Student: Which surface of the target does this binder cover?

Tutor: The target is a cupin type-2 domain-containing protein from Haloferax sulfurifontis. The binder, a nanobody, covers a patch of largely hydrophobic strand residues and an adjoining loop that carries acidic residues, prolines and histidines. Every structure and every effect on binding we discuss is predicted by computation, not measured.

Student: Here are the sequences, each numbered sequentially, with no antibody numbering scheme.

Target: MVEHAALADLPPVMHASVFETDRPKTVRLRLEAGDEVPAHSHPGFDIVFHVVDGRMELTLDGETHEVAAGELMRFGGDRDISPRAPVDCSAVLVFAPTADD

Starting binder: QVQLQESGGGLVQAGGSLRLSCAASGSDIVIFSADWDRQAPGKQRELVATISSGGSTKYADSVKGRFTISRDNAKNTVYLQMNSLKPEDTAVYYCNARIIDRFFALADYWGQGTQVTVSS

Folding the sequences together gives this model.
Amino acid sequence: MVEHAALADLPPVMHASVFETDRPKTVRLRLEAGDEVPAHSHPGFDIVFHVVDGRMELTLDGETHEVAAGELMRFGGDRDISPRAPVDCSAVLVFAPTADD
Amino acid sequence: QVQLQESGGGLVQAGGSLRLSCAASGSDIVIFSADWDRQAPGKQRELVATISSGGSTKYADSVKGRFTISRDNAKNTVYLQMNSLKPEDTAVYYCNARIIDRFFALADYWGQGTQVTVSS
């Protein structure tokens, strides 16, 4: 099945599922200036983190990376991640299962 | 399944102190933001204190300078330090938290409440 989505059609809330499928799971994360998500991990996934508006500070296992609109990071889900919003921002996240087939 | 558990309530004399705790349990979850509410017998529930994801706090006028909300993200726990307690502070105190799962999905959870009784 083919799914098609426009980010502009997603509701203006923190979490939105971009597609109905969970393989891969695709999420739009929206944070307001001053928001911080405490460090946590995503076992069983590799993550592509694509900032689409504003900028985010991603702390991965205690090391902070600034990711601006149009930039991406890819990392293993076994890392602790803590996104912080210095400004209003949004990102698209793809959670790719690590199992081979 | 995610659960919030309050603790630290009890009976205390006016002028005393109590510290309430609200611990979140569950796999791969974190507290994004949280509130303490209270409800005295025959009264409406009122917001007592809030703590944002970035650590900013707000308080009801009736508790400013006496109560402090704080959080320990490593323990998934929110606290309410209650000093200079008055009989008017007698209520059931409820923890409410926005909790994020491993896919950044946000959901609201409430604890069962803990009784605080302040005797004169």

How do they fit together?

Tutor: The binder's CDR3 sets Phe104 in a pocket formed by the target's Leu29, Val37, His40, His42, Pro83, Leu93 and Phe95. Its neighbor Phe103 lies against the strands, while CDR1 and CDR2 meet the target loop running from Gly34 to Pro43. Each round changes the parent, meaning the best binder so far.

Student: The first round puts aspartate in place of Ser53 and methionine in place of Phe104. What happens?

Tutor: Predicted affinity falls sharply. Ser53, in CDR2, hydrogen-bonds to the target's Asp35 and the backbone of Glu36, while Phe104 fills the pocket. The variant cannot be placed reliably. Repulsion between acids and loss of the ring are both plausible causes, but their shares cannot be separated.

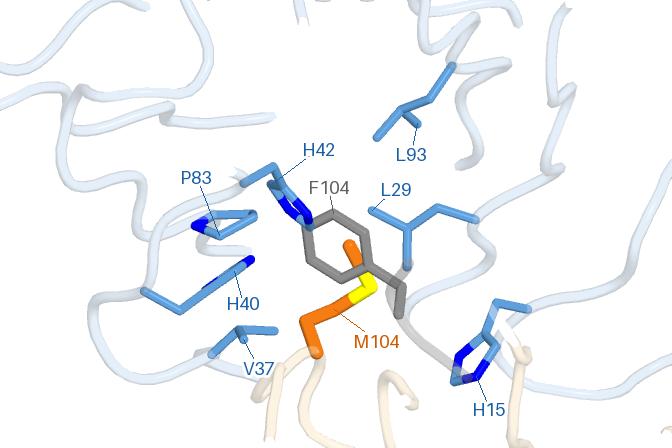
Methionine (new side chain, orange) in place of Phe104 (old, gray), with target residues in blue, including Leu29, His40 and His42. These views use one predicted model apiece and draw its polar contacts as dashes; the description keeps to bonds found in a majority of the models.

Student: What about asparagine in place of Phe104, alone?

Tutor: It scores far below the parent, with no trustworthy binding geometry. A small polar amide probably cannot replace the ring's broad contact with the pocket walls.

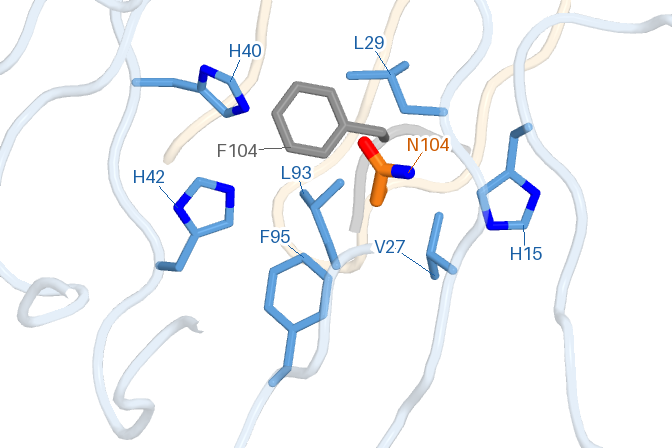
Asparagine in place of Phe104, overlaid on the parent's pose near target His40, His42 and Phe95.

Student: And tyrosine in place of Phe32, in CDR1?

Tutor: That is predicted to be very damaging. Phenylalanine rests against the target's Met14, Asp35 and Val37. Tyrosine keeps Met14 and Val37 and hydrogen-bonds to Asp35, but the binder's Ser53 loses its own bond to that aspartate, and its Leu106 leaves target Met14. A new hydrogen bond need not be a net gain.

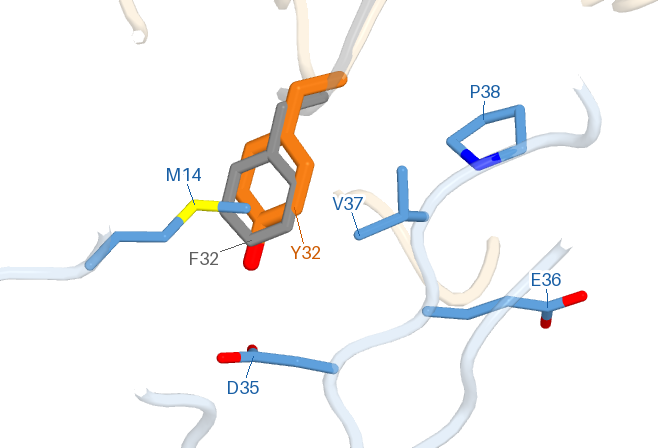
Tyrosine in place of Phe32, with target Met14, Asp35 and Val37.

Student: How does proline in place of Asp101 fare?

Tutor: It is computed to be strongly unfavorable. Asp101 only grazes the target's His40, and the variant has no dependable placement, so contacts explain little. Proline restricts the backbone and removes its amide hydrogen, which may distort CDR3.

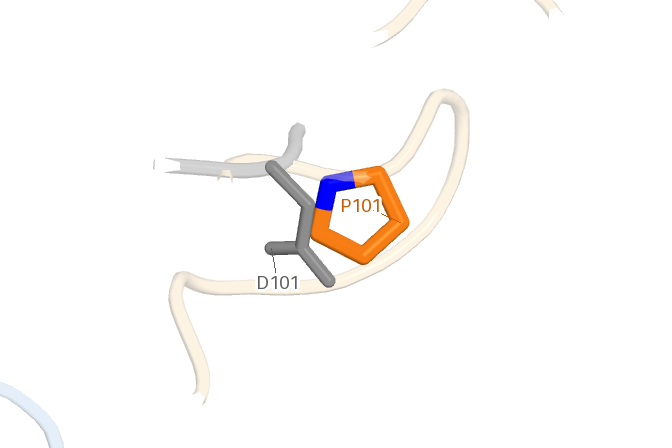
Proline in place of Asp101, with no target residue close enough to draw.

Student: Next is tyrosine in place of Ser53.

Tutor: This is predicted to diminish binding greatly. Serine fits closely against the target's Glu36 and bonds to Asp35, whereas with tyrosine the binder's position becomes uncertain. Both have a hydroxyl, but I infer that this spot needs it on a short side chain.

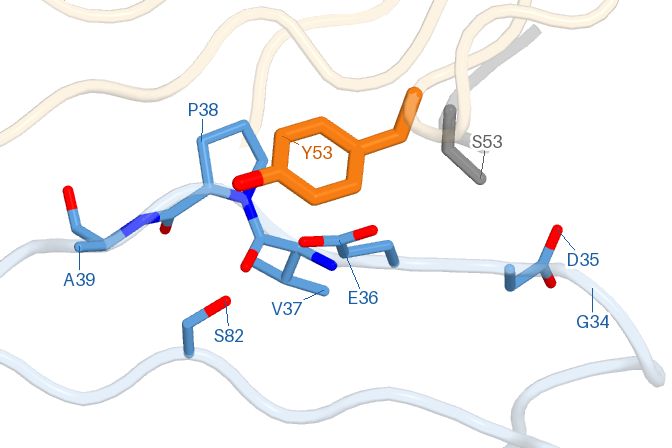
Tyrosine in place of Ser53, overlaid on the parent's pose beside target Gly34, Asp35 and Glu36.

Student: What does histidine in place of Phe103 do?

Tutor: Predicted affinity falls steeply. Phe103 lies against the target's Lys25, Phe45 and Phe95, and no convincing complex emerges with histidine. Two phenyl rings and a lysine's hydrocarbon stem probably suit phenylalanine better than a smaller, polar ring.

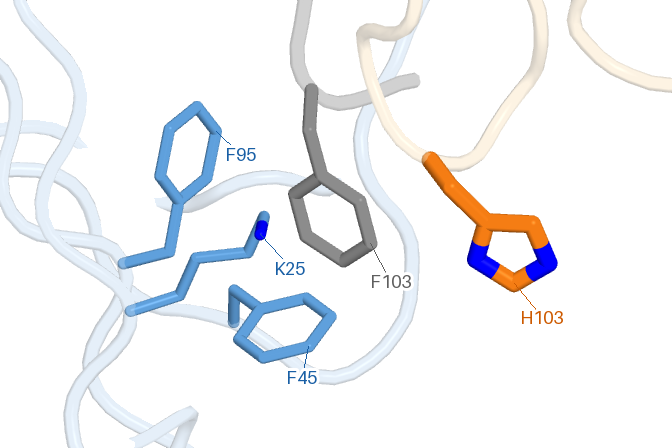
Histidine in place of Phe103, overlaid on the parent's pose with target Lys25, Phe45 and Phe95.

Student: And threonine in place of Val30, together with aspartate in place of Phe104?

Tutor: The pair scores far below the parent. Val30, in CDR1, touches the target's Pro38 and His40, but the variant's contacts are too uncertain to read. Burying a charge where Phe104 sits is likely costly, though threonine may contribute.

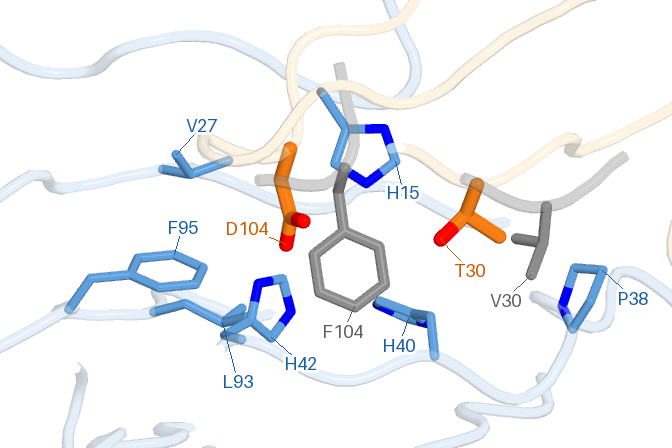
Threonine in place of Val30 and aspartate in place of Phe104, with target Pro38, His40 and His42.

Student: What about valine in place of Ile100, in CDR3?

Tutor: It is predicted to boost binding, and this variant becomes the parent. Isoleucine touches the target's Met14 and Val37, while valine, one carbon smaller, keeps only Val37. Meanwhile, the backbone of binder Asp101 gains a hydrogen bond to target His40, and binder Arg102 settles against target His42. The trim may let the loop seat more comfortably.

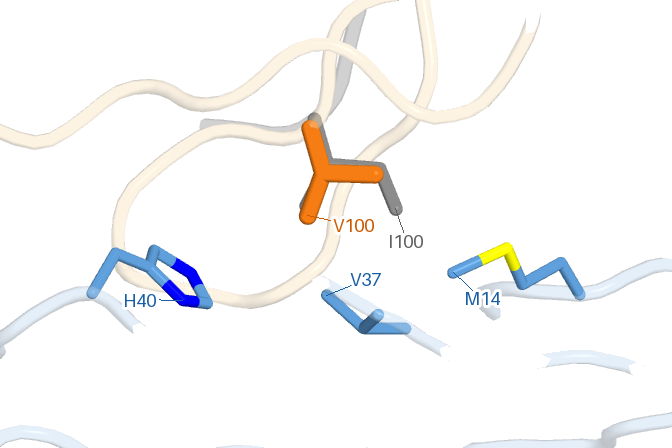
Valine in place of Ile100, with target Met14, Val37 and His40.

Student: On that parent, how does lysine in place of Leu106 do?

Tutor: It is predicted to be tolerated, scoring about level, and is not kept. Either side chain at this CDR3 position leans on the target's Met14, which binder Val100 now also reaches. Lysine's hydrocarbon stem can apparently stand in for leucine.

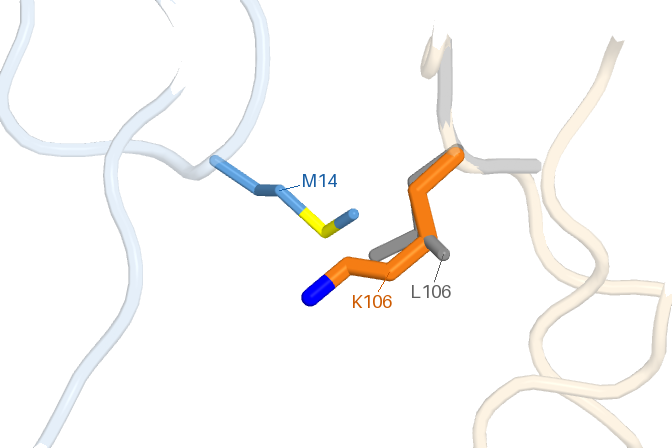
Lysine in place of Leu106, beside target Met14.

Student: And lysine in place of Gly54, in CDR2?

Tutor: Predicted affinity falls. Glycine just brushes the target's Gly34 and Glu36. Lysine rests on Gly34, and binder Val100 gains target Met14, so the contacts don't explain the decline. Perhaps this turn prefers glycine's backbone freedom.

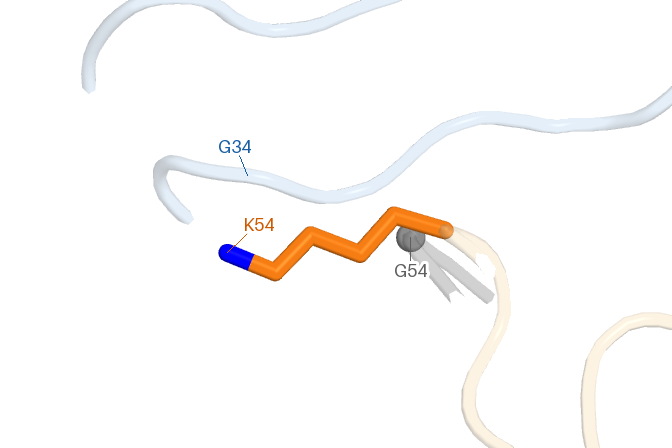
Lysine in place of Gly54, beside target Gly34.

Student: What happens with tyrosine in place of Leu106?

Tutor: Predicted affinity is essentially unchanged, and the parent stays. Tyrosine keeps the target's Met14 and adds His15, while binder Val100 loses target Val37. Position 106 seems to accept varied side chains that reach the methionine.

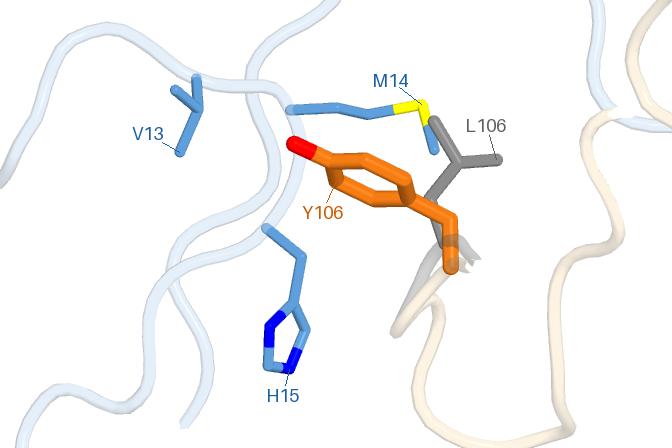
Tyrosine in place of Leu106, with target Val13, Met14 and His15.

Student: And tyrosine in place of Phe104?

Tutor: That is predicted to be advantageous, and it joins Val100 in the parent. The ring keeps all its pocket contacts and adds hydrogen bonds to the target's His40 and His42. Some packing lapses elsewhere: the binder's Asp28, Val30 and Val100 lose the target's Pro43, His40 and Val37, respectively, although Val100 gains target Met14. The likely benefit is a hydroxyl that partners the histidines while the ring still covers the hydrophobic walls.

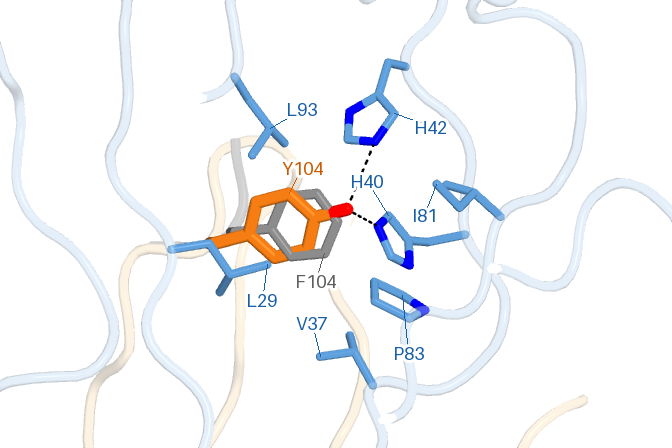
Tyrosine in place of Phe104, with target Leu29, Val37, His40, His42 and Leu93.

Student: With this parent, what does tyrosine in place of Phe32 do?

Tutor: It is computed to be unfavorable. Tyrosine retains the target's Met14, Asp35 and Val37 and adds a hydrogen bond to Asp35, while binder Tyr104 gains target Met14. The binder's Ser53 keeps its bond this time, so losing it cannot explain both results. The cost of stripping water from the hydroxyl and the aspartate might, but the contacts don't settle it.

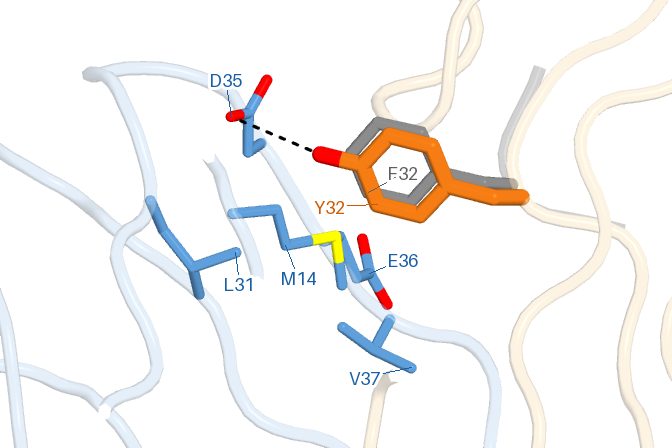
Tyrosine in place of Phe32, with target Met14, Asp35, Glu36 and Val37.

Student: How about threonine in place of Ile31, with histidine in place of Tyr104?

Tutor: Together they are predicted to be severely damaging, leaving the binding mode unresolved. In the parent, Ile31 of CDR1 hardly reaches the target's Pro38, whereas Tyr104 spans the pocket. I suspect the shorter histidine, but neither change is tested alone.

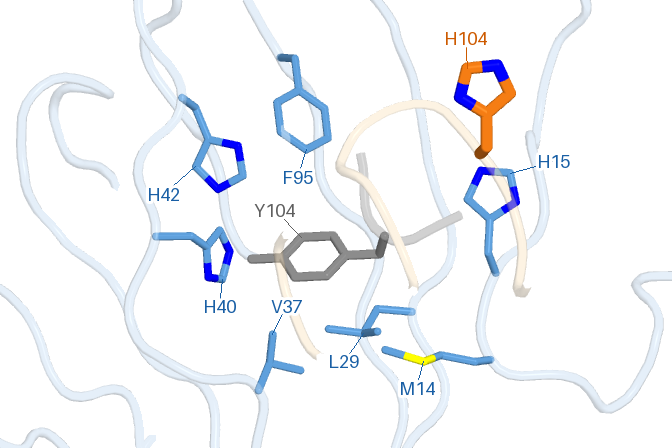
Histidine in place of Tyr104, overlaid on the parent's pose near target Leu29, His40 and His42.

Student: Next come glutamine in place of Arg102 and glutamate in place of Ala105.

Tutor: Predicted affinity rises, and both CDR3 changes enter the parent. Position 102 keeps its backbone hydrogen bond to the target's His42, position 105 still rests on the target's His15, and binder Asp28 regains target Pro43. Such similar contacts explain little. A more negative loop might suit the target's His15 and Lys25, but neither change can take the credit alone.

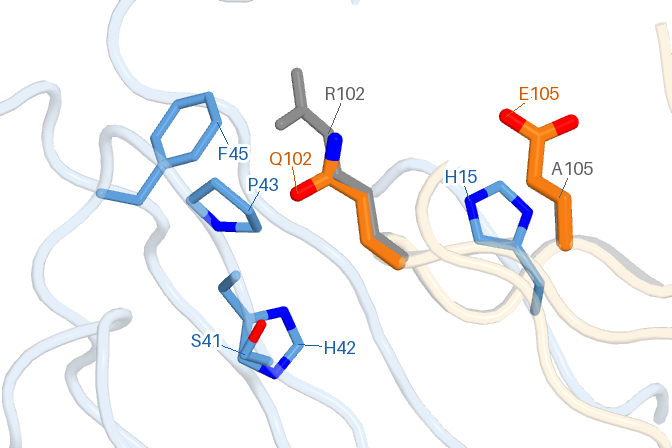
Glutamine in place of Arg102 and glutamate in place of Ala105, with target His15, His42 and Pro43.

Student: What about leucine in place of Phe32?

Tutor: It is predicted to diminish binding drastically, and the binder finds no credible placement. Leucine is hydrophobic too, but its branched shape probably cannot reproduce the flat ring's fit across the target's Met14, Asp35 and Val37.

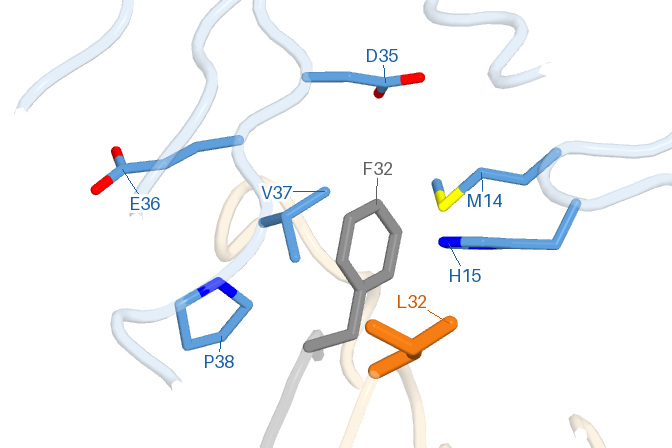
Leucine in place of Phe32, with target Met14, Asp35 and Val37.

Student: And glutamate in place of Gly54, with leucine in place of Phe103?

Tutor: This variant scores far below the parent. Leucine keeps the target's Lys25 and Phe95 but loses Phe45. Glutamate, like glycine, only skims the target's Gly34 and Glu36, and binder Ser53 loses its hydrogen bond to target Asp35. Lost aromatic contact, an acid beside an acidic loop, or both could be responsible.

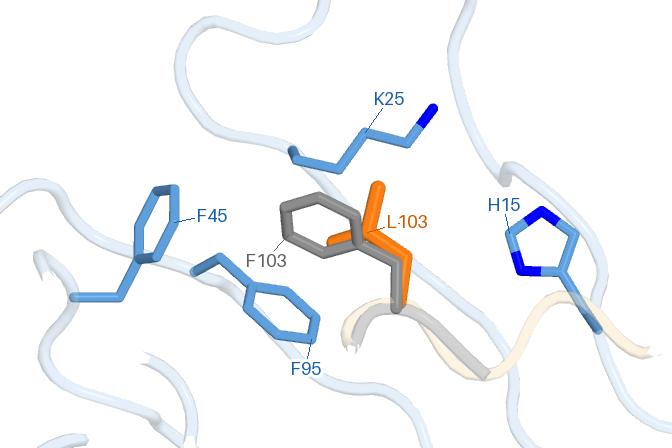
Leucine in place of Phe103, with target Lys25, Phe45 and Phe95.

Student: Which design is best overall?

Tutor: The one carrying Val100, Gln102, Tyr104 and Glu105. Its predicted binding is far better than the starting design's, and its interface is modelled with confidence.

Final binder: QVQLQESGGGLVQAGGSLRLSCAASGSDIVIFSADWDRQAPGKQRELVATISSGGSTKYADSVKGRFTISRDNAKNTVYLQMNSLKPEDTAVYYCNARIVDQFYELADYWGQGTQVTVSS

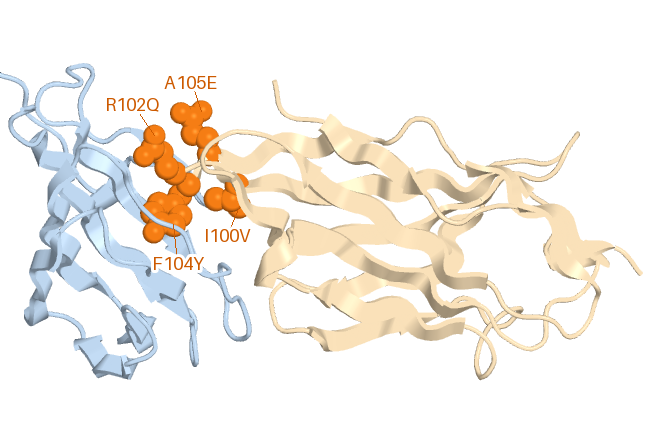
The whole final complex, with the target pale blue, the binder pale orange and side chains that differ from the start as orange spheres.

Student: So what does this target want from a binder?

Tutor: The predictions favor an interface carried by aromatic rings. Tyrosine at binder position 104 fills the pocket and bonds to the target's His40 and His42. Phenylalanine at 103 meets the target's Phe45 and Phe95, and phenylalanine at 32 covers its Met14 and Val37. Beside the acidic loop, they favor keeping the binder's small Ser53 and Gly54. Within CDR3 they prefer valine at 100 and, as a pair, glutamine at 102 and glutamate at 105, while 106 accepts leucine, lysine or tyrosine.

They argue against proline at 101, tyrosine at 53, lysine at 54, and either tyrosine or leucine at 32. Every variant with a side chain smaller than phenylalanine at 103 or 104 is also predicted to bind far more weakly, though several carry a second change.